User: What surface does the binder cover on this target, an anti-sigma factor antagonist from Micromonosporaceae? The binder is a 63-residue miniprotein with three helices.

Target sequence: MRATITEHRPDVAVLHLRGELDADTSNELRVVLAELLERPVPRIVVDLTELKFCDSIGLSTFIISKEVIVARGGWLSFASADPFLTKLLRTVGLSRYFAIFPEVDDAIAAGQL

Starting binder sequence: MSRRRRFRRRYYRYQSPEGQEERDRIIRRHVEGFGVSEETFERVKELVERIDRAEFELADEFA

A model of the two together, with the target as the first chain:
């Protein structure tokens, strides 16, 4: 799994994920998220365009980090989720935890409001 | 490996007491890494079980 960060104004980090997110790679994600969560008010878009697989362990990392993000007045949303992941998130009720947008630019625009 | 086979393998692996303990250890490591509460750990465990079941069922539809 590969994670890269790009900065966007106003103070939004775009976390680009590539490859697979599972029990073997989730610690890499945790480390990157922990660094982002050192910001006073974390505002994060997770770009899923090139993520080929994500399981419950991978999702748990985002669920856990959400508690810290909300406590600091920030937000985290997903962009470009594939149809399987989109249906999964809606089926289990996680769409109320995480907003899902078609593309990164949509998520950024929504967060500016 | 197909998405269906990966989810099925994971689902069955975590049906045993030993598999559930392994999953719980992974979740706890992440909870401790973010410094969140034990109540969060318990809530996440329940949610992960729901996600595992949903992934298993949906993977058959997308196969």

Model: It covers a mostly helical face and the neighbouring loops. The binder's first helix lies over target F53 and F84 and the acidic E20, D22, D55 and D82. Its second meets target R30, L33 and I64, and its third runs from target E67 past I63 and S56 to L88 and F84. All structures and binding outcomes here are computational estimates, and none has been measured. Each mutant is compared with the template, the best design so far.

User: What does E55->R do to the starting binder?

Model: Predicted binding is unchanged, so the template stays. Binder E55 rests against target D55, S56 and L88 and hydrogen-bonds to the S56 backbone. Arginine gives up S56, keeps D55 and L88, and reaches F53. Reversing the charge beside an aspartate might seem helpful, but no salt bridge with it appears.

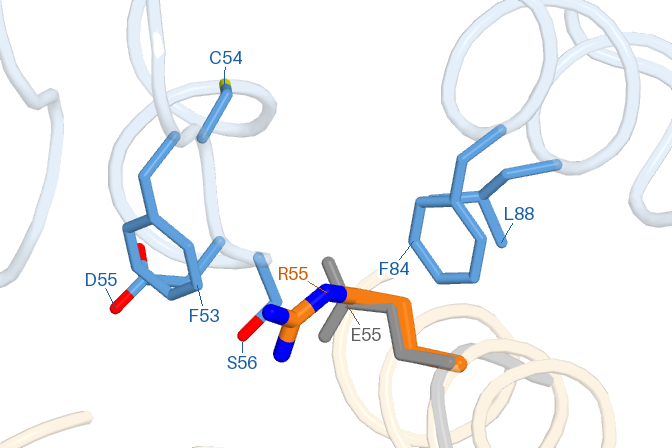
E55->R near target F53, D55, S56 and L88, with the old side chain gray, the new one orange and target residues blue. Each close-up shows one of several predicted models, with close polar atoms joined by dashes; the description keeps to bonds found in a majority of the models.

User: What about V44->A/L47->S/A59->F?

Model: This mutant is a poorer predicted binder and is dropped. Binder positions 44 and 47 still touch target I64 and I63 respectively, but with smaller side chains, while F59 leans on target F84, which alanine only grazed. Thinner nonpolar cover over the isoleucines may be the cost, though the three edits cannot be separated.

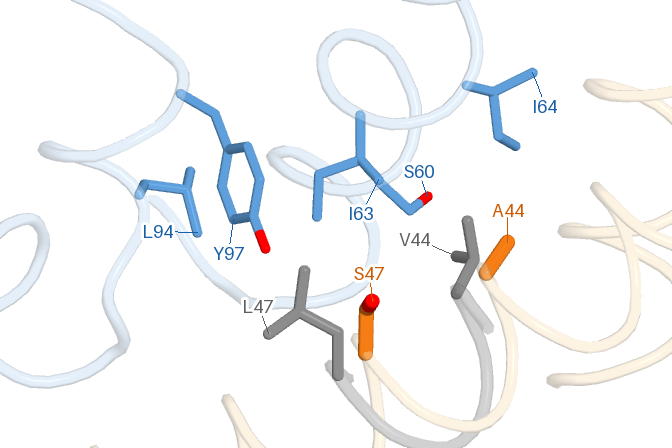
V44->A/L47->S beside target I63 and I64.

User: And R3->E/F34->E/F62->M?

Model: The combination is predicted to be tolerated, without displacing the template. Binder position 3 loses its salt bridge to target D82 and its contact with F84. Binder F34 spans a broad patch including target R30, L33, L37 and I64, whereas glutamate touches just I64 and V68. Binder M62 keeps target F84 but releases P83. New contacts, including a salt bridge from binder R13 to target D24, may offset these losses.

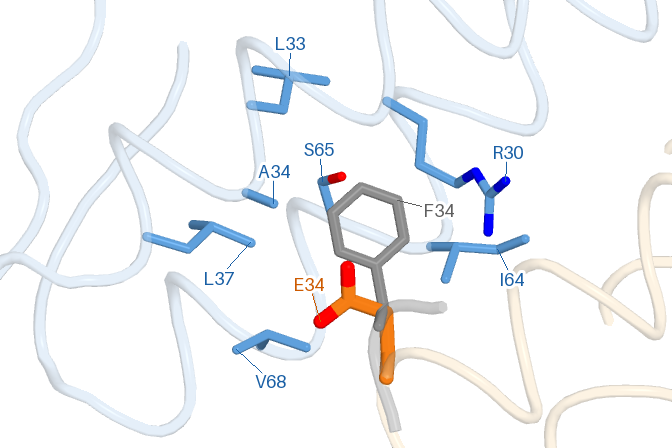
F34->E near target R30, L33, L37, I64 and V68.

User: How does H30->L fare?

Model: The modelled interaction gets stronger, and this mutant becomes the template. On the binder's second helix, histidine lies against target S26 and R30 and hydrogen-bonds to T61. Leucine keeps the first two contacts and forgoes the bond. The contacts alone don't explain the gain, though leucine favors a helix and is cheaper to bury than a polar ring.

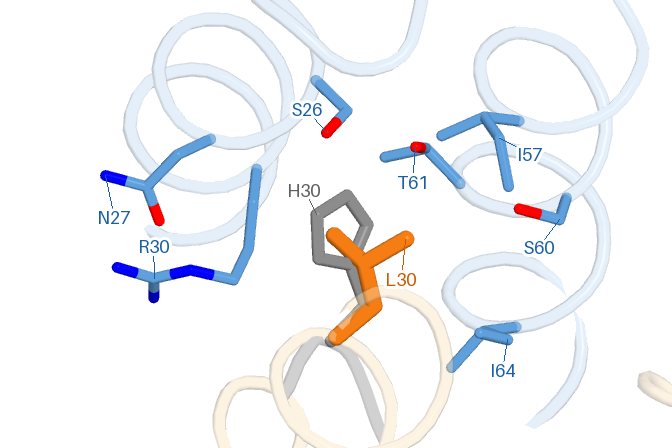
H30->L among target S26, R30 and T61.

User: What happens with R6->M?

Model: It makes no difference to predicted binding and is not kept. Binder R6 forms salt bridges with target E20 and D22 and lies on F53. Methionine retains only the ring contact, but binder R10 picks up D22, so a neighbouring arginine may be covering part of the loss.

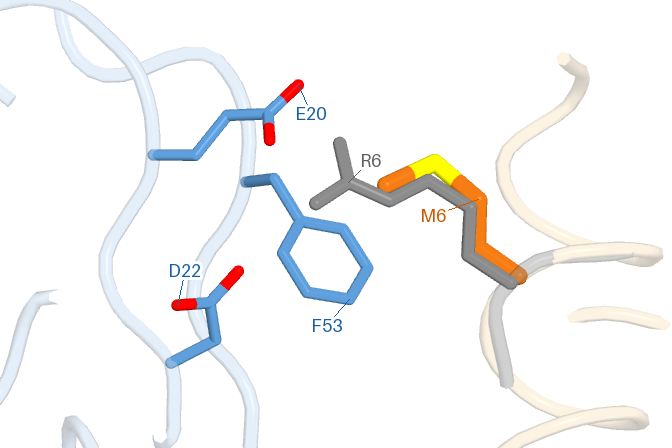
R6->M beside target E20, D22 and F53.

User: Does F7->Y change anything?

Model: Expected affinity holds steady, and the template keeps F7. Either ring sits against target F53, D55 and F84, and tyrosine adds a hydrogen bond to the C54 backbone. That bond may merely repay the cost of taking the hydroxyl out of water.

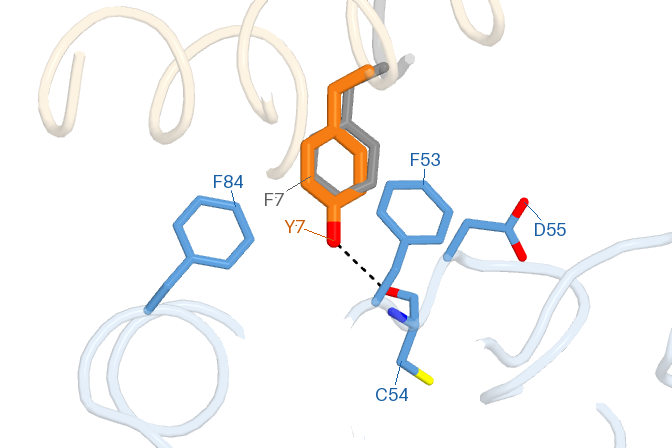
F7->Y with target F53, C54, D55 and F84.

User: What about L47->I?

Model: This edit is predicted to be tolerated, leaving the template as it is. Leucine on the binder's third helix touches target I63 and L94, while isoleucine touches only I63. A similarly sized nonpolar side chain seems to serve equally well.

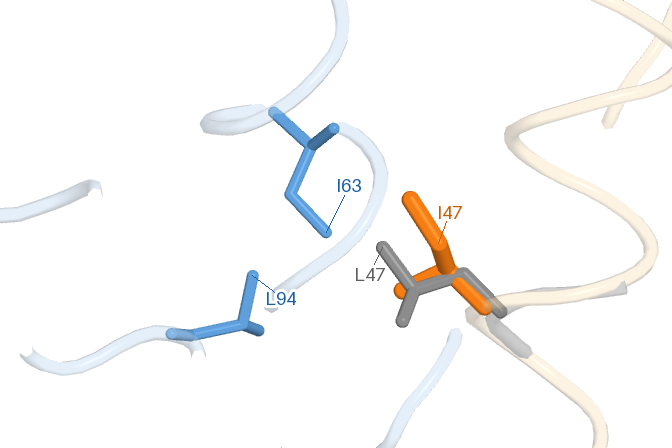
L47->I next to target I63 and L94.

User: And R10->P?

Model: Predicted binding is reduced, so the edit is discarded. Binder R10 forms a salt bridge with target D55, and proline meets F53 instead. Binder R3 also loses target D82 and F84, and binder R6 loses target E20. Proline lacks the backbone NH needed for helical hydrogen bonding, so it plausibly disturbs the first helix as well as removing a charge.

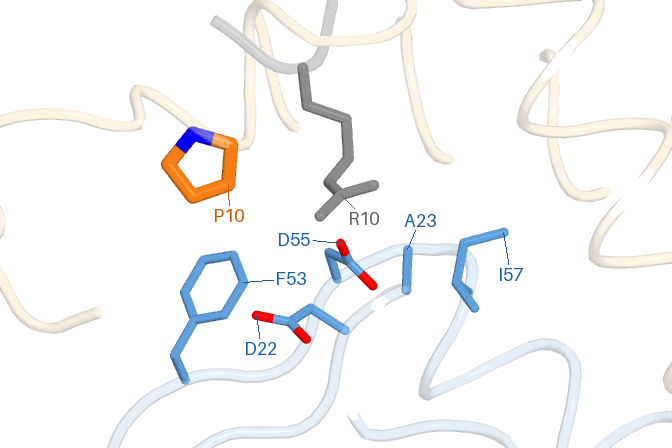
R10->P near target F53 and D55.

User: What does E55->M do?

Model: It is expected to enhance affinity, and it joins L30 in the template. Glutamate touches target D55 and L88 and hydrogen-bonds to the S56 backbone. Methionine drops that bond but nestles among target D55, S56, L59, F84 and L88. A flexible, uncharged chain probably suits this partly greasy site. Relief of repulsion from target D55 is unlikely to be the whole reason, since arginine brought no predicted gain.

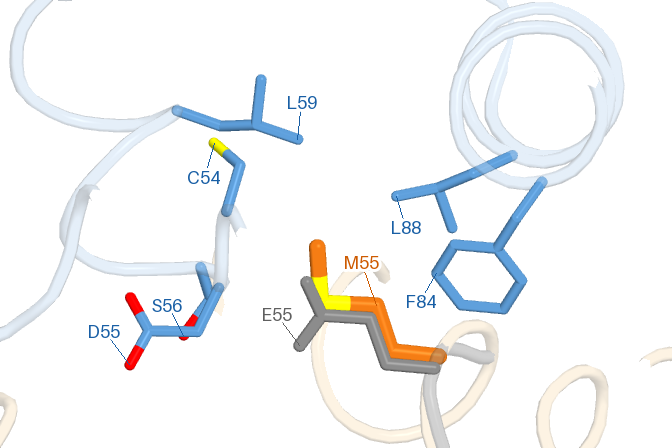
E55->M among target D55, S56, L59, F84 and L88.

User: How about S16->T/F34->L/V36->A?

Model: This mutant is a better predicted binder, and all three edits carry forward. Binder L34 keeps target R30, L33 and I64, adds A34, and lets go of L37, T61 and S65. Binder loop position 16 has no lasting target contact before or after, and loop position 36 only brushes target I64 and V68 with either side chain. The patch apparently does not need an aromatic ring, but no single edit can be credited.

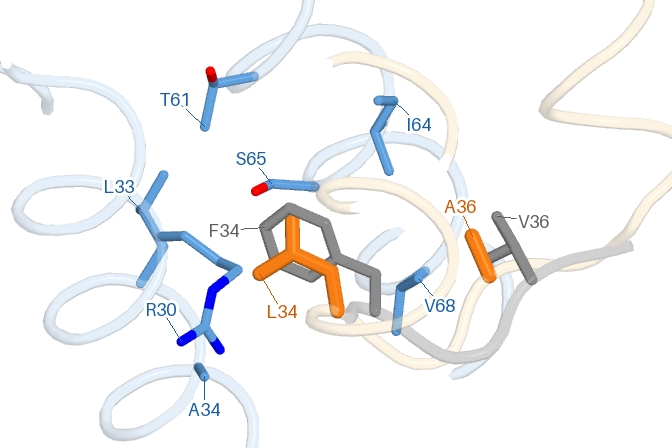
F34->L/V36->A near target R30, L33, A34, I64 and V68.

User: What comes of F7->L/R50->L/D52->T?

Model: Predicted binding is improved, making this mutant the template. Binder F7 only skims target F84 by this stage, whereas L7 settles against F53, D55 and F84. Binder L50 gives up arginine's hydrogen bond to the target V92 backbone, and binder T52 preserves aspartate's bond to target S56. Binder R3 regains target D82 and F84, while binder R10 leaves target E20 and D22. A better-seated first helix could contribute, as could removing a negative charge near the acidic loops, but the individual effects are unresolved.

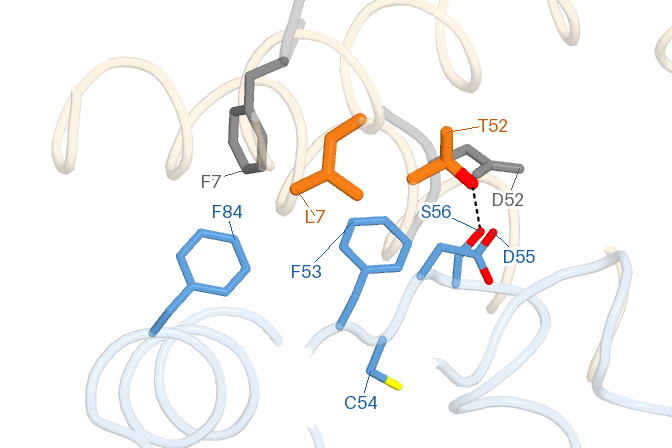
F7->L/D52->T near target F53, D55, S56 and F84, with the old binder laid onto the new pose.

User: And E61->Y?

Model: The modelled interaction is about as strong as before, so E61 stays. This binder glutamate forms a salt bridge with target K87, and tyrosine finds no stable partner. The bridge seems to be worth little, as is common for ion pairs exposed to water.

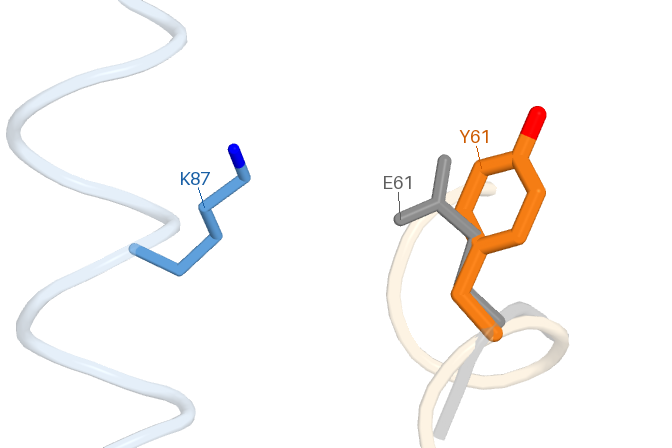
E61->Y beside target K87.

User: What about R6->Y/L30->I/F62->Y?

Model: Together they are predicted to be damaging, and none is kept. Binder Y6 trades the salt bridges with target E20 and D22 for contact with D22 and a hydrogen bond to D55, staying on F53. Binder I30 exchanges target S26 for T61, and binder Y62 loses target P83. Methionine at position 6 shed the same bridges without a predicted penalty, so their loss alone is a weak explanation. Isoleucine's branching or the new hydroxyls may fit less well, but the cause remains open.

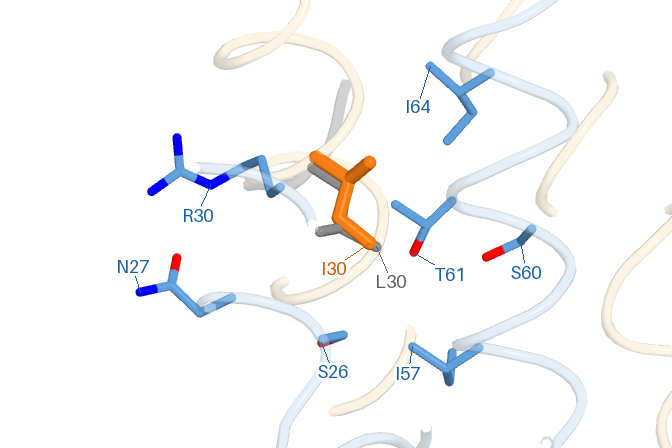
L30->I among target S26, R30, T61 and I64.

User: How does R29->A fare?

Model: Predicted binding is unaffected, and the template stands. Binder R29 makes only glancing contact with target N27 and R30, and alanine still grazes R30. So marginal a side chain probably has little to lose.

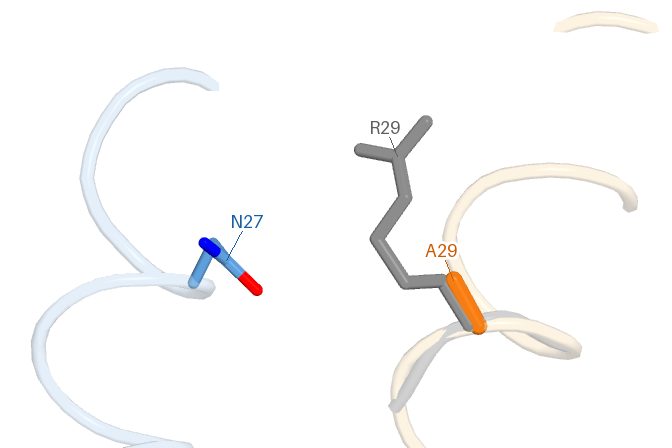
R29->A near target N27.

User: What does M55->Y do?

Model: It is expected to reduce affinity sharply, so methionine remains. Tyrosine keeps methionine's contacts with target D55, S56, F84 and L88, and adds contact with C54 and a hydrogen bond to its backbone. Those contacts don't account for the drop. Glutamate, arginine and methionine are all flexible, so the likeliest inference is that a broad, rigid ring fits this site badly.

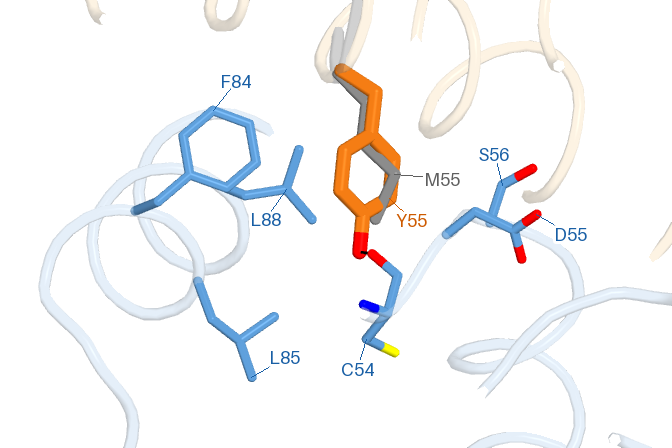
M55->Y among target C54, D55, S56, F84 and L88.

User: And R3->K/Y14->F/A54->G?

Model: The modelled interaction gets much weaker, and the mutant is set aside. Binder K3 keeps the salt bridge to target D82 but loses F53 and F84. Binder F14 stays on target I57 and adds A23, while position 54 hardly reaches target L88 and V92 either way. Glycine could loosen the third helix just before binder M55. That is only a suspicion, though an earlier mutant did lose R3's contacts with no net predicted cost.

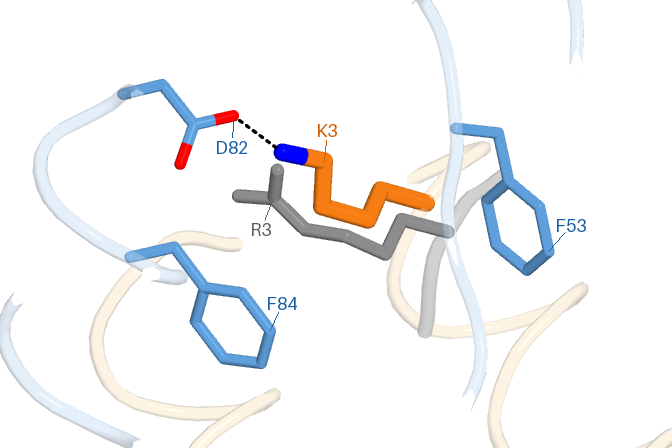
R3->K with target F53, D82 and F84.

User: What happens with R10->H/I26->A/I27->L?

Model: The set is predicted to be tolerated, with no change of template. Binder H10 replaces the salt bridge to target D55 with hydrogen bonds to D55 and S56. Binder A26 loses isoleucine's faint contacts, and binder L27 stays on target I57. Position 10 can apparently do without arginine here, which fits the idea that proline's problem lies partly in the backbone.

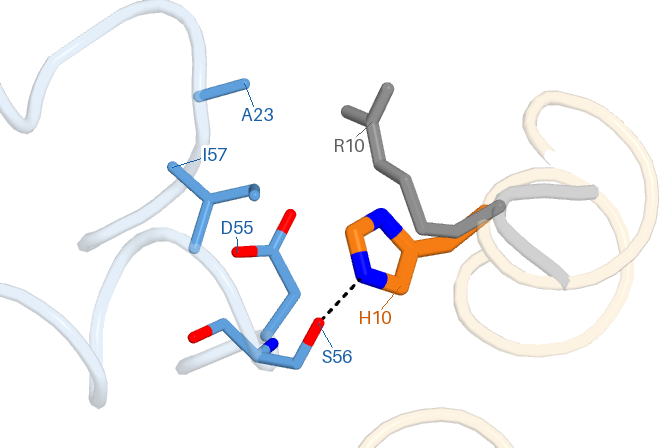
R10->H near target D55 and S56.

User: What about L58->I?

Model: Predicted binding stays level, so L58 is retained. Both side chains lie against target F84, K87 and L88, and isoleucine also reaches T91. The site seems to accept either shape of nonpolar side chain.

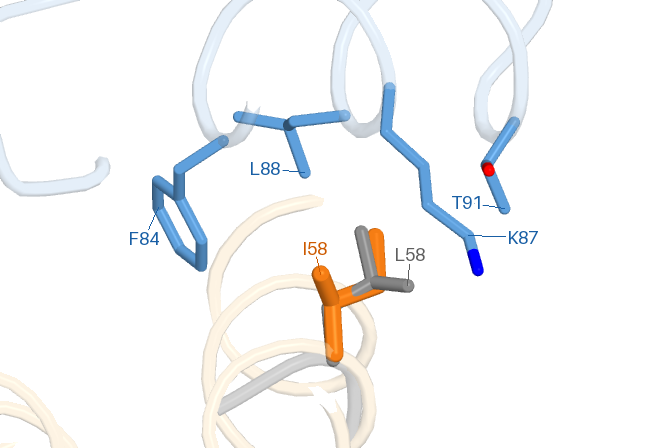
L58->I with target F84, K87, L88 and T91.

User: Which design is best overall, and what does this target want from a binder?

Model: The best is the template carrying F7->L/S16->T/H30->L/F34->L/V36->A/R50->L/D52->T/E55->M. It is a far better predicted binder than the start, and its interface is modelled with confidence.

Final binder sequence: MSRRRRLRRRYYRYQTPEGQEERDRIIRRLVEGLGASEETFERVKELVELITRAMFELADEFA

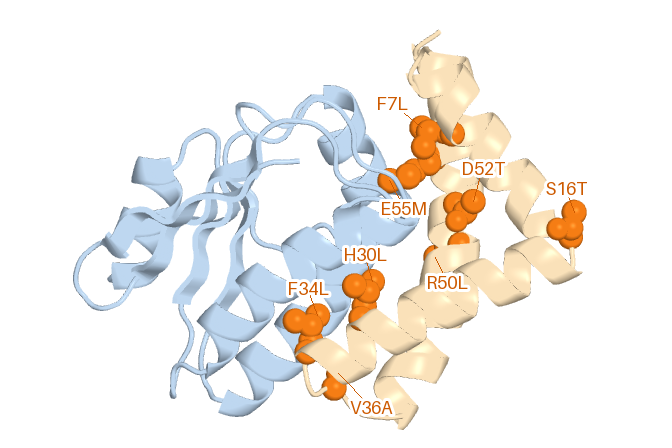
The final complex, with the target pale blue, the binder pale orange and the side chains that differ from the start as orange spheres.

The predictions favor medium-sized nonpolar side chains at the heart of the interface. The clearest cases, each isolated by a single edit, are binder M55 against target S56, F84 and L88, and binder L30 against target S26 and R30. Binder L7, L58 and F62 surround target F84, while V31, L34, V44 and L47 cover the stretch around target I63 and I64. The support for L7, L34 and the hydrogen-bonding T52 comes only from combined edits.

Around this core, binder R3, R6 and R10 pair with the target's acidic loops, R43 with target E67, and E61 with target K87. The salt bridges that were removed often proved dispensable in the models, and added hydrogen bonds were no guarantee of a gain. The predictions argue against tyrosine at binder position 55 and proline at position 10 and, less certainly, against glycine at 54 or shrinking 44 and 47 together.